# Reading the interface between a minibinder and ribosomal protein bL25

The target, an Actinomycetes protein containing the L25 domain of large ribosomal subunit protein bL25: MATHKLEAAARTGFGKGAARKLRRAERVPAVIYGPGIEPVHISLPGQETFLLLREPGVTFEISIDGADAVVVAPKQVQRDPITGFLEHVDLMPVKGE

The starting design, an 88-residue minibinder: GYIERIVEHDGDTYTYIIRIAFVERKPNGDRNVLARLRVYEDGGRPDYEFYYFHIDRRDNVRLKKHDNDDPPLSVDEIARDALRLVRQ

A model of the two together, with the target as the first chain:
Amino acid sequence: MATHKLEAAARTGFGKGAARKLRRAERVPAVIYGPGIEPVHISLPGQETFLLLREPGVTFEISIDGADAVVVAPKQVQRDPITGFLEHVDLMPVKGE
Amino acid sequence: GYIERIVEHDGDTYTYIIRIAFVERKPNGDRNVLARLRVYEDGGRPDYEFYYFHIDRRDNVRLKKHDNDDPPLSVDEIARDALRLVRQ
């Protein structure tokens, strides 16, 4: 099991077409959620995230806009059923995983 | 469990697939619920929208956070769907 660092950006754009704009910028929308926290909406580098998600048991050390990192694991991954490209990623905080 | 809604809005057709992504059930019976909506607009690739609700033990639903301020499928409808899915 390996942990990889990803630089995330907080999402400021929502609503109609927001996810399409992120995809054009080669970013994938994601959300961090779990017990005791409110959801945090971010974007991740699309190609890097896509490649890293191929590793079984992967975890990410996420830094949002340069802030202190949080370690998360993929909870659900939404992919285009034909192409396999990432549409959205759900993440949950973990410790040392 | 999911709910499908098809909505006509401003001449466009929107298809929503509504699922519960996460539920935190508190000892007092309250729940914090994250609804995930997969949204298709006329032949486009899907978008994903999230709505975060508090549902008290009496099933009163309050929106805490949302991705879309003015969705074609209204927030009240999304709230009712989220409650229905959580009660299943």
């Amino acid at each position: 099991m390996a942990t990889h660092k990803l630089e995330a950006a907080a999402r400021t754009g929502f609503g109609k077409g927001a996810a399409r704009k992120l995809r054009r910028a080669e970013r994938v929308p994601a959300v961090i959620y779990g017990p005791g926290i409110e959801p945090v909406h971010i974007s991740l580098p699309g190609q890097e995230t896509f490649l890293l998600l191929r590793e079984p048991g992967v975890t990410f050390e996420i830094s949002i806009d340069g802030a202190d990192a949080v370690v998360v694991a993929p909870k659900q991954v939404q992919r285009d059923p034909i192409t396999g490209f990432l549409e959205h990623v759900d993440l949950m905080p973990v410790k040392g995983e | 469990g999911y709910i499908e809604r098809i909505v006509e809005h401003d001449g466009d057709t929107y298809t929503y697939i509504i699922r519960i992504a996460f539920v935190e059930r508190k000892p007092n019976g309250d729940r914090n619920v994250l609804a995930r909506l997969r949204v298709y607009e006329d032949g486009g690739r899907p978008d994903y929208e999230f709505y975060y609700f508090h549902i008290d033990r009496r099933d009163n639903v309050r929106l805490k956070k949302h991705d879309n301020d003015d969705p074609p499928l209204s927030v009240d409808e999304i709230a009712r769907d989220a409650l229905r899915l959580v009660r299943q």

The target site spans a sheet bearing Val31, Tyr33, His41 and His88 beside the polar Gln76, Gln78, Glu87 and Asp90. It is flanked by a loop from Gly34 to Pro39 and a basic loop and helix from Phe14 to Arg23. All structures and binding outcomes here are computed, not measured. Each mutant is built on and compared with the current lead, initially the starting design. Mutations always refer to the binder.

## The target's sheet and its borders

Binder Arg36, on strand 3, hydrogen-bonds to target Gln76 and forms a salt bridge with Asp90. Would Arg36His help or hurt the interaction?

Prediction: Hurt, badly. Histidine finds no steady contact, and contacts with target Met92 and Glu87 also disappear. It probably lacks the reach and charge to replace arginine.

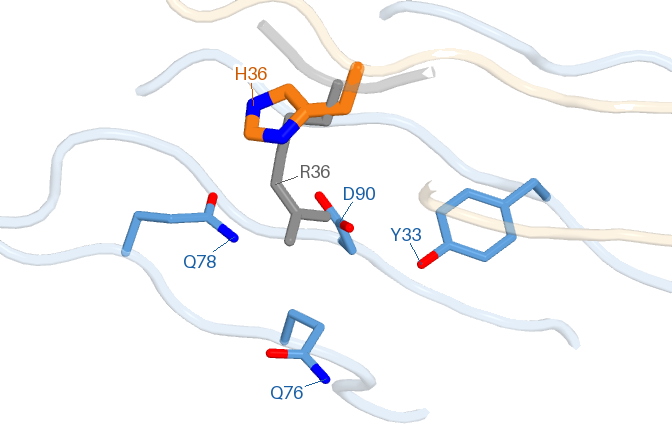
Arg36His, with the old side chain gray, the new one orange, and target Tyr33, Gln76, Gln78 and Asp90 blue. The close-ups each come from a single predicted structure, whose polar contacts are dashed; the description keeps to bonds found in a majority of the models.

Binder Arg45 sits near the like-charged target Arg23, while binder Tyr48 rests against target Gln78, Glu87 and His88, hydrogen-bonding to Glu87. Could you tell me whether Arg45His+Tyr48Phe improves affinity?

Prediction: No, affinity is about steady, and the lead stands. Histidine lies against Arg23, and phenylalanine keeps the ring contacts without the hydrogen bond. The hydroxyl may be dispensable, though a new bond from binder Arg38 to target Gln78 could be compensating.

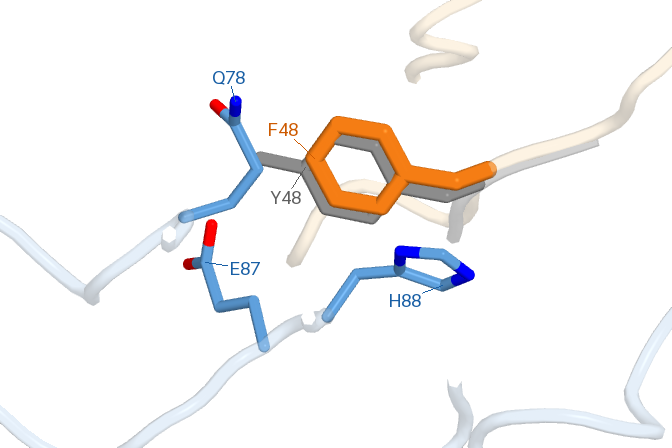
Tyr48Phe beside target Gln78, Glu87 and His88.

Binder Tyr14 grazes target Lys16, and binder Phe50, on strand 4, covers target Val31, His41 and His88. Good or bad for binding: Tyr14Asp+Phe50Glu?

Prediction: Bad. Aspartate makes no lasting contact, while glutamate hydrogen-bonds to both histidines but leaves Val31. Lost nonpolar packing is a plausible cause, though either mutation could contribute.

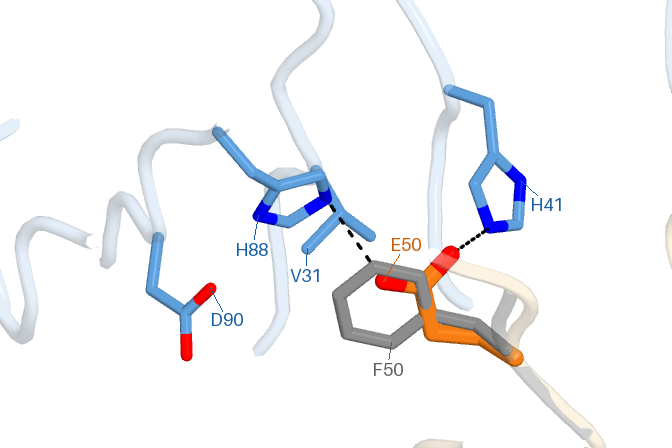
Phe50Glu among target Val31, His41, His88 and Asp90.

Binder Glu41 pairs with target Lys16, and binder Tyr48 lies across target Gln78, Glu87 and His88. Judge Glu41Lys+Tyr48Gln: does binding drop?

Prediction: Yes, it drops. The new lysine has no partner, and glutamine bonds to Gln78 and touches His88 but loses Glu87. Both the charge reversal and the missing ring may matter.

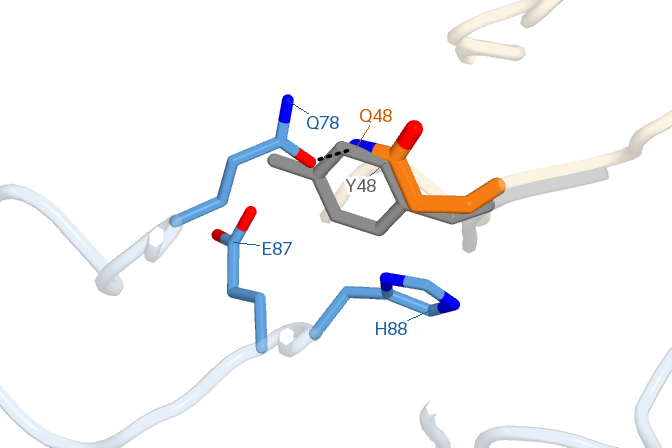
Tyr48Gln with target Gln78, Glu87 and His88.

Binder Asp67, in a loop, touches target Phe14 and hydrogen-bonds to His41. Give a verdict on Asp67Asn: tighter, looser, or the same binding?

Prediction: Tighter, and this mutant becomes the current lead. Asparagine nestles against both residues. A neutral amide may be easier than a charge to shield from water beside these rings.

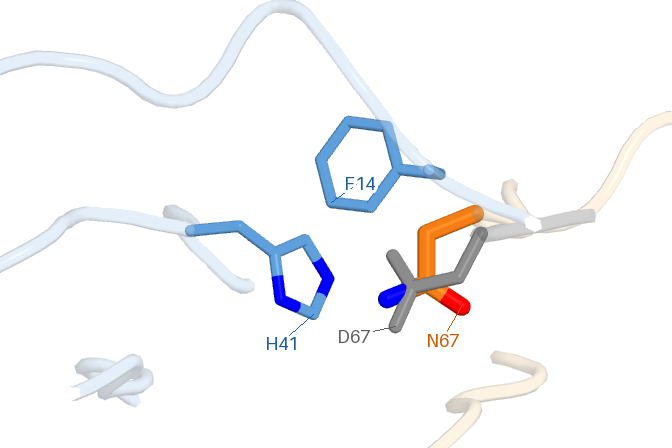
Asp67Asn next to target Phe14 and His41.

Binder Phe50 sits on target Val31, His41 and His88. Does Phe50Trp disrupt association?

Prediction: Yes, association is disrupted. Tryptophan keeps those contacts and reaches target Asp90, which loses its salt bridge to binder Arg36. The larger ring seems to intrude on that pairing.

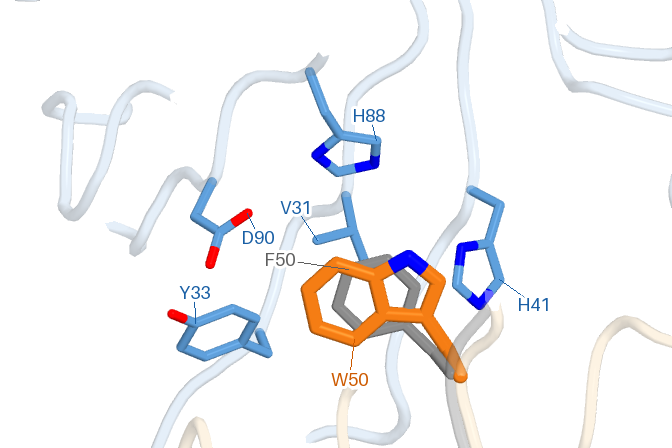
Phe50Trp amid target Val31, Tyr33, His41, His88 and Asp90.

## The target's loops and neighboring strands

Binder Glu24, on strand 2, leans on target Pro35 and hydrogen-bonds to the Gly36 backbone. Would Glu24Met help or hurt?

Prediction: Hurt, by a wide margin. Methionine still meets Pro35 but loses the backbone bond, suggesting that packing alone is insufficient here.

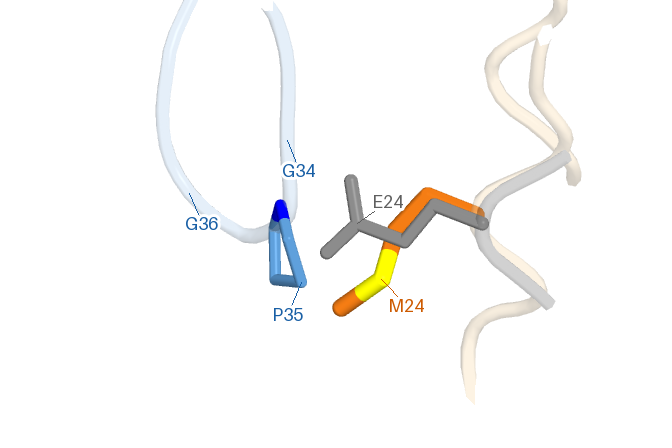
Glu24Met by target Gly34, Pro35 and Gly36.

Binder Arg36 links target Gln76 and Asp90, while binder Asn67 touches target Phe14 and His41. Does Arg36His+Asn67Leu improve affinity?

Prediction: No, affinity drops. Leucine preserves the packing, but histidine only brushes target Gln78. Losing arginine is the likelier cause, given the earlier result for Arg36His alone.

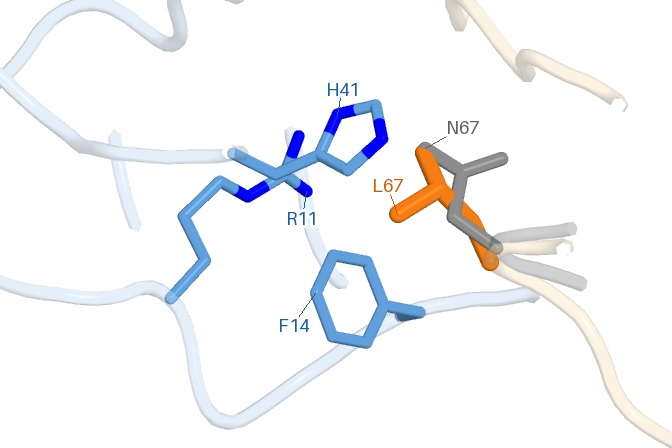
Asn67Leu near target Arg11, Phe14 and His41.

On strand 4, binder Asp47 contacts target Ala19, and binder Tyr52 lies over target Glu38 and Pro39. Good or bad for binding: Asp47Glu+Tyr52Ala?

Prediction: Bad. Glutamate adds a bond to the target's Gly17 backbone, but alanine loses hold of the loop, and binder Arg36 releases target Gln76. These losses probably outweigh the gains.

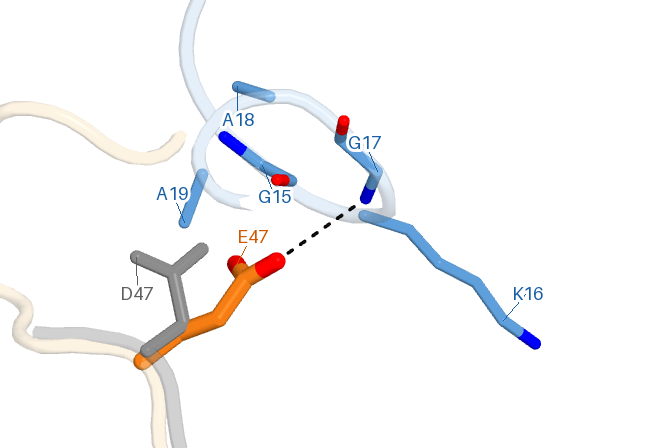
Asp47Glu along target Gly15 through Ala19.

Binder Phe50 covers target Val31, His41 and His88, with binder Tyr52 against target Glu38 and Pro39. Judge Phe50Trp+Tyr52Glu: does binding drop?

Prediction: Yes, steeply. Tryptophan retains its neighbors, while glutamate touches Pro39 but brings negative charge near Glu38. Repulsion may compound the cost of tryptophan seen earlier.

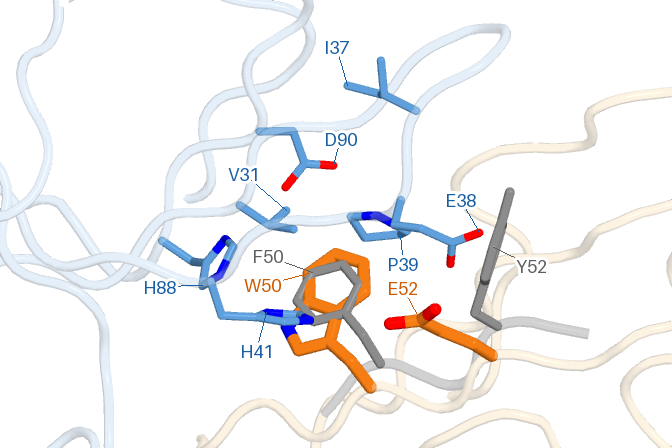
Phe50Trp+Tyr52Glu with target Val31, Glu38, Pro39, His41 and His88.

Binder Arg36 engages target Gln76 and Asp90, and binder Asn67 meets target Phe14 and His41. Your verdict on Arg36Tyr+Asn67Ile: tighter, looser, or the same?

Prediction: Much looser. Tyrosine bonds to target Gln78 instead, and isoleucine scarcely reaches Phe14. The new bond apparently cannot offset the lost salt bridge and loop packing.

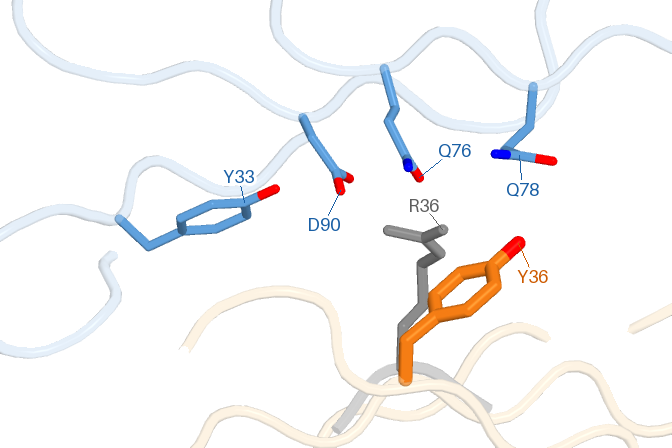
Arg36Tyr facing target Tyr33, Gln76, Gln78 and Asp90.

## From the target's helix across the sheet

Binder Ala21, on strand 2, touches target Tyr33, and binder Asp47 touches target Ala19. Does Ala21Val+Asp47Trp disrupt association?

Prediction: No, association is promoted, and both mutations join the current lead. Valine stays on Tyr33, while tryptophan settles against target Gly15 and Lys16. That lysine switches its salt bridge from binder Asp12 to Glu41. More buried surface may explain the gain, but neither mutation is tested alone.

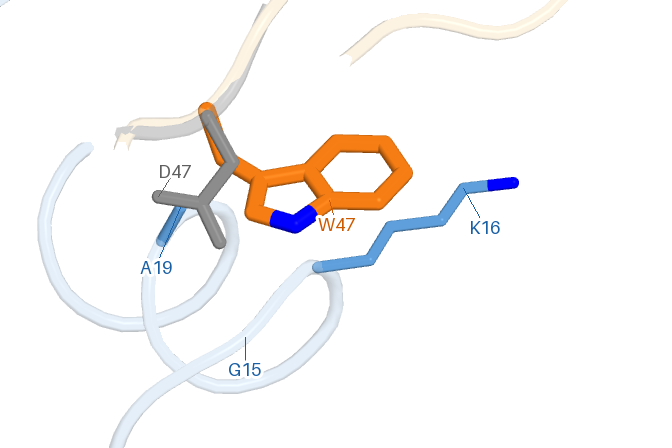
Asp47Trp beside target Gly15, Lys16 and Ala19.

Binder Arg45 abuts target Arg23, and binder Phe50 rests on target Val31, His41 and His88. Would Arg45Phe+Phe50Arg help or hurt?

Prediction: Hurt, severely. Phenylalanine meets target Ala19, Arg20 and Arg23. The new arginine keeps Val31 and His41, bonds to His88 and pairs with target Asp90. These favorable-looking contacts do not explain the result.

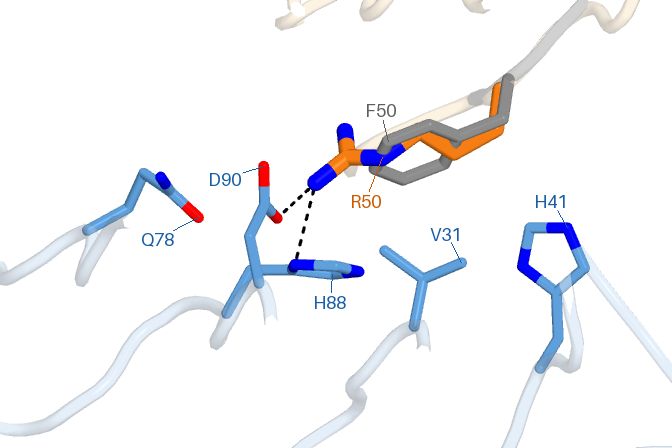
Phe50Arg among target Val31, His41, Gln78, His88 and Asp90.

Binder Glu24 holds target Pro35 and Gly36, while binder Pro46, in a loop, touches target Glu87. Could you say whether Glu24Arg+Pro46His improves affinity?

Prediction: No, affinity falls sharply. Histidine gains a hydrogen bond to Glu87, but arginine merely skims Gly36. As with methionine at 24, the missing backbone bond is a likely contributor.

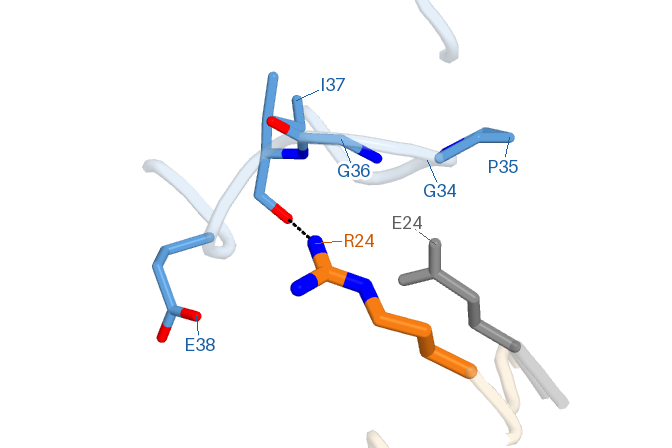
Glu24Arg along target Gly34 through Glu38.

Binder Arg36 now contacts target Gln76, Gln78 and Asp90, and binder Arg45 adjoins target Arg23. Good or bad for binding: Arg36Ile+Arg45Trp?

Prediction: Very bad. Tryptophan lies against target Arg23 and Glu87, but isoleucine only grazes Gln78. Losing the polar links at 36 probably dominates.

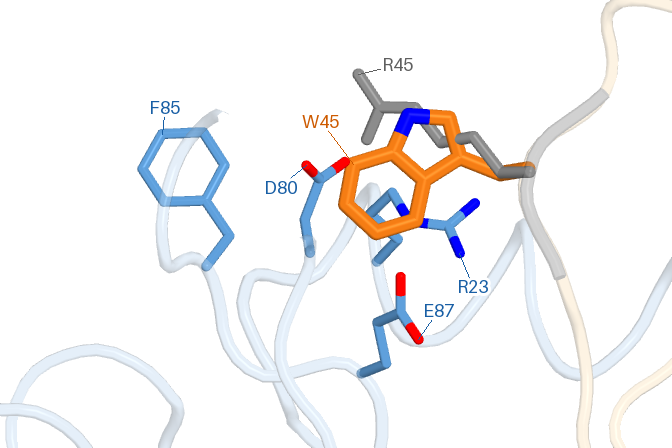
Arg45Trp near target Arg23, Asp80, Phe85 and Glu87.

## Target His41 and the surrounding loops

Binder Asn67 touches target Phe14 and His41, and in the current lead also hydrogen-bonds to that histidine. Judge Asn67Tyr: does binding drop?

Prediction: No, it holds about steady, and asparagine is kept. Tyrosine touches both rings without the hydrogen bond, so its broader surface may make up the difference.

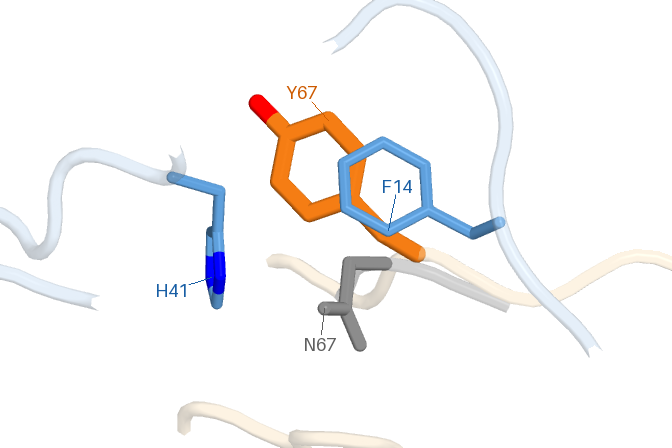
Asn67Tyr with target Phe14 and His41.

Binder Lys65, on strand 5, hydrogen-bonds to the target's Pro39 backbone, and binder Asn68 brushes target Phe14. A verdict on Lys65Gln+Asn68Ala: tighter, looser, or the same?

Prediction: Tighter, and both mutations are carried forward. Glutamine keeps the backbone bond, presses against Pro39 and bonds to target His41. Alanine has no steady contact, and binder Lys64 gains a salt bridge to target Glu38. The richer network may explain the gain, though the two mutations cannot be separated.

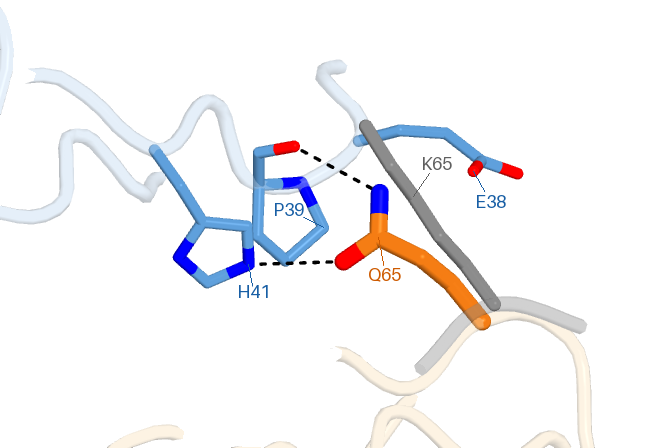
Lys65Gln beside target Glu38, Pro39 and His41.

Binder Glu24 meets target Pro35 and Gly36, while binder Phe50 covers target Val31, His41 and His88. Does Glu24Leu+Phe50Gln disrupt association?

Prediction: Yes, association is disrupted. Leucine loses the loop, and glutamine touches His41 and bonds to His88 but leaves Val31. Both losses plausibly contribute.

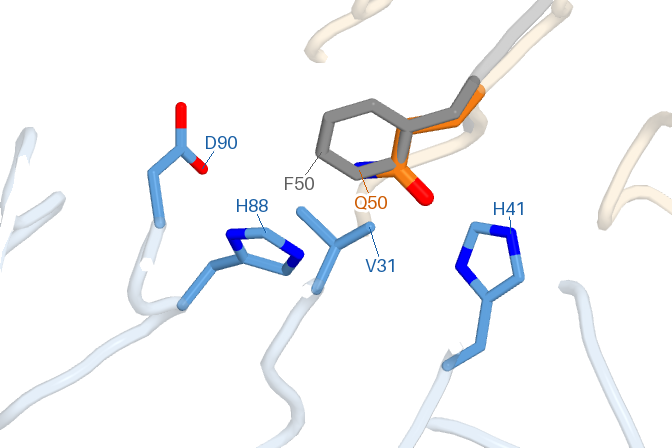
Phe50Gln amid target Val31, His41, His88 and Asp90.

Binder Trp47 lies on target Gly15 and Lys16, and binder Asn67 engages target Phe14 and His41. Would Trp47Asp+Asn67Asp, restoring both starting residues, help or hurt?

Prediction: Hurt. Binder Asp47 makes only glancing contact with target Gly15, Lys16 and Ala19, while Asp67 keeps asparagine's contacts. Target Glu87 also loses its salt bridge to binder Arg38. Reduced packing and the returning charge at 67 may share the blame.

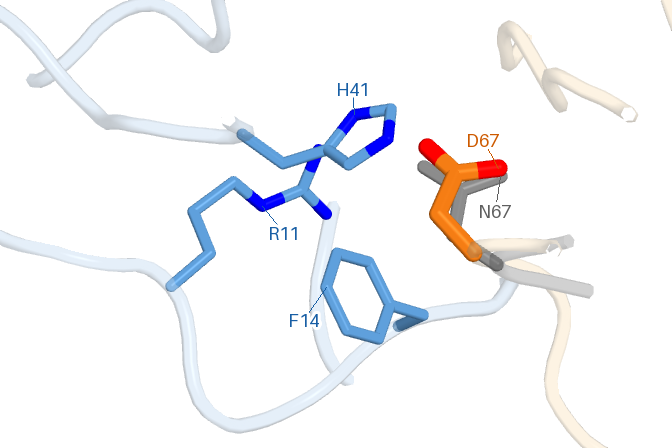
Asn67Asp near target Arg11, Phe14 and His41.

## The whole interface

The best design carries Ala21Val+Asp47Trp+Lys65Gln+Asp67Asn+Asn68Ala. It is predicted to bind far better than the start, with a confidently modelled interface.

Its sequence: GYIERIVEHDGDTYTYIIRIVFVERKPNGDRNVLARLRVYEDGGRPWYEFYYFHIDRRDNVRLKQHNADDPPLSVDEIARDALRLVRQ

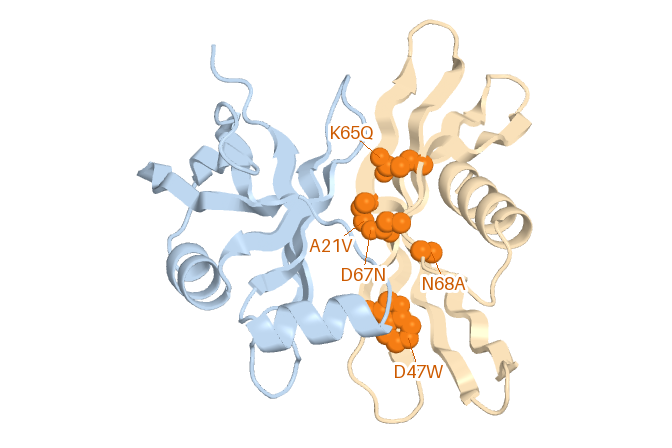
The final complex, with the target pale blue, the binder pale orange and the changed side chains as orange spheres.

The predictions favor a binder anchored by Arg36, long and positive enough to link target Gln76 and Asp90; Glu24, accepting a hydrogen bond from the target's Gly36 backbone; and Phe50, covering target Val31 and the neighboring histidines.

Around these, they favor neutral amides at binder positions 65 and 67 near target His41, and aromatic rings at 47, 48 and 52 against target Lys16, His88 and Pro39 respectively. Apart from position 67, that evidence comes from paired mutations, with Val21 accompanying Trp47 and Ala68 accompanying Gln65.

They argue against replacing binder Arg36 or Glu24, enlarging Phe50 or making it polar, and placing like charges beside target Lys16 or Glu38. New contacts are not expected to repay the loss of an anchor.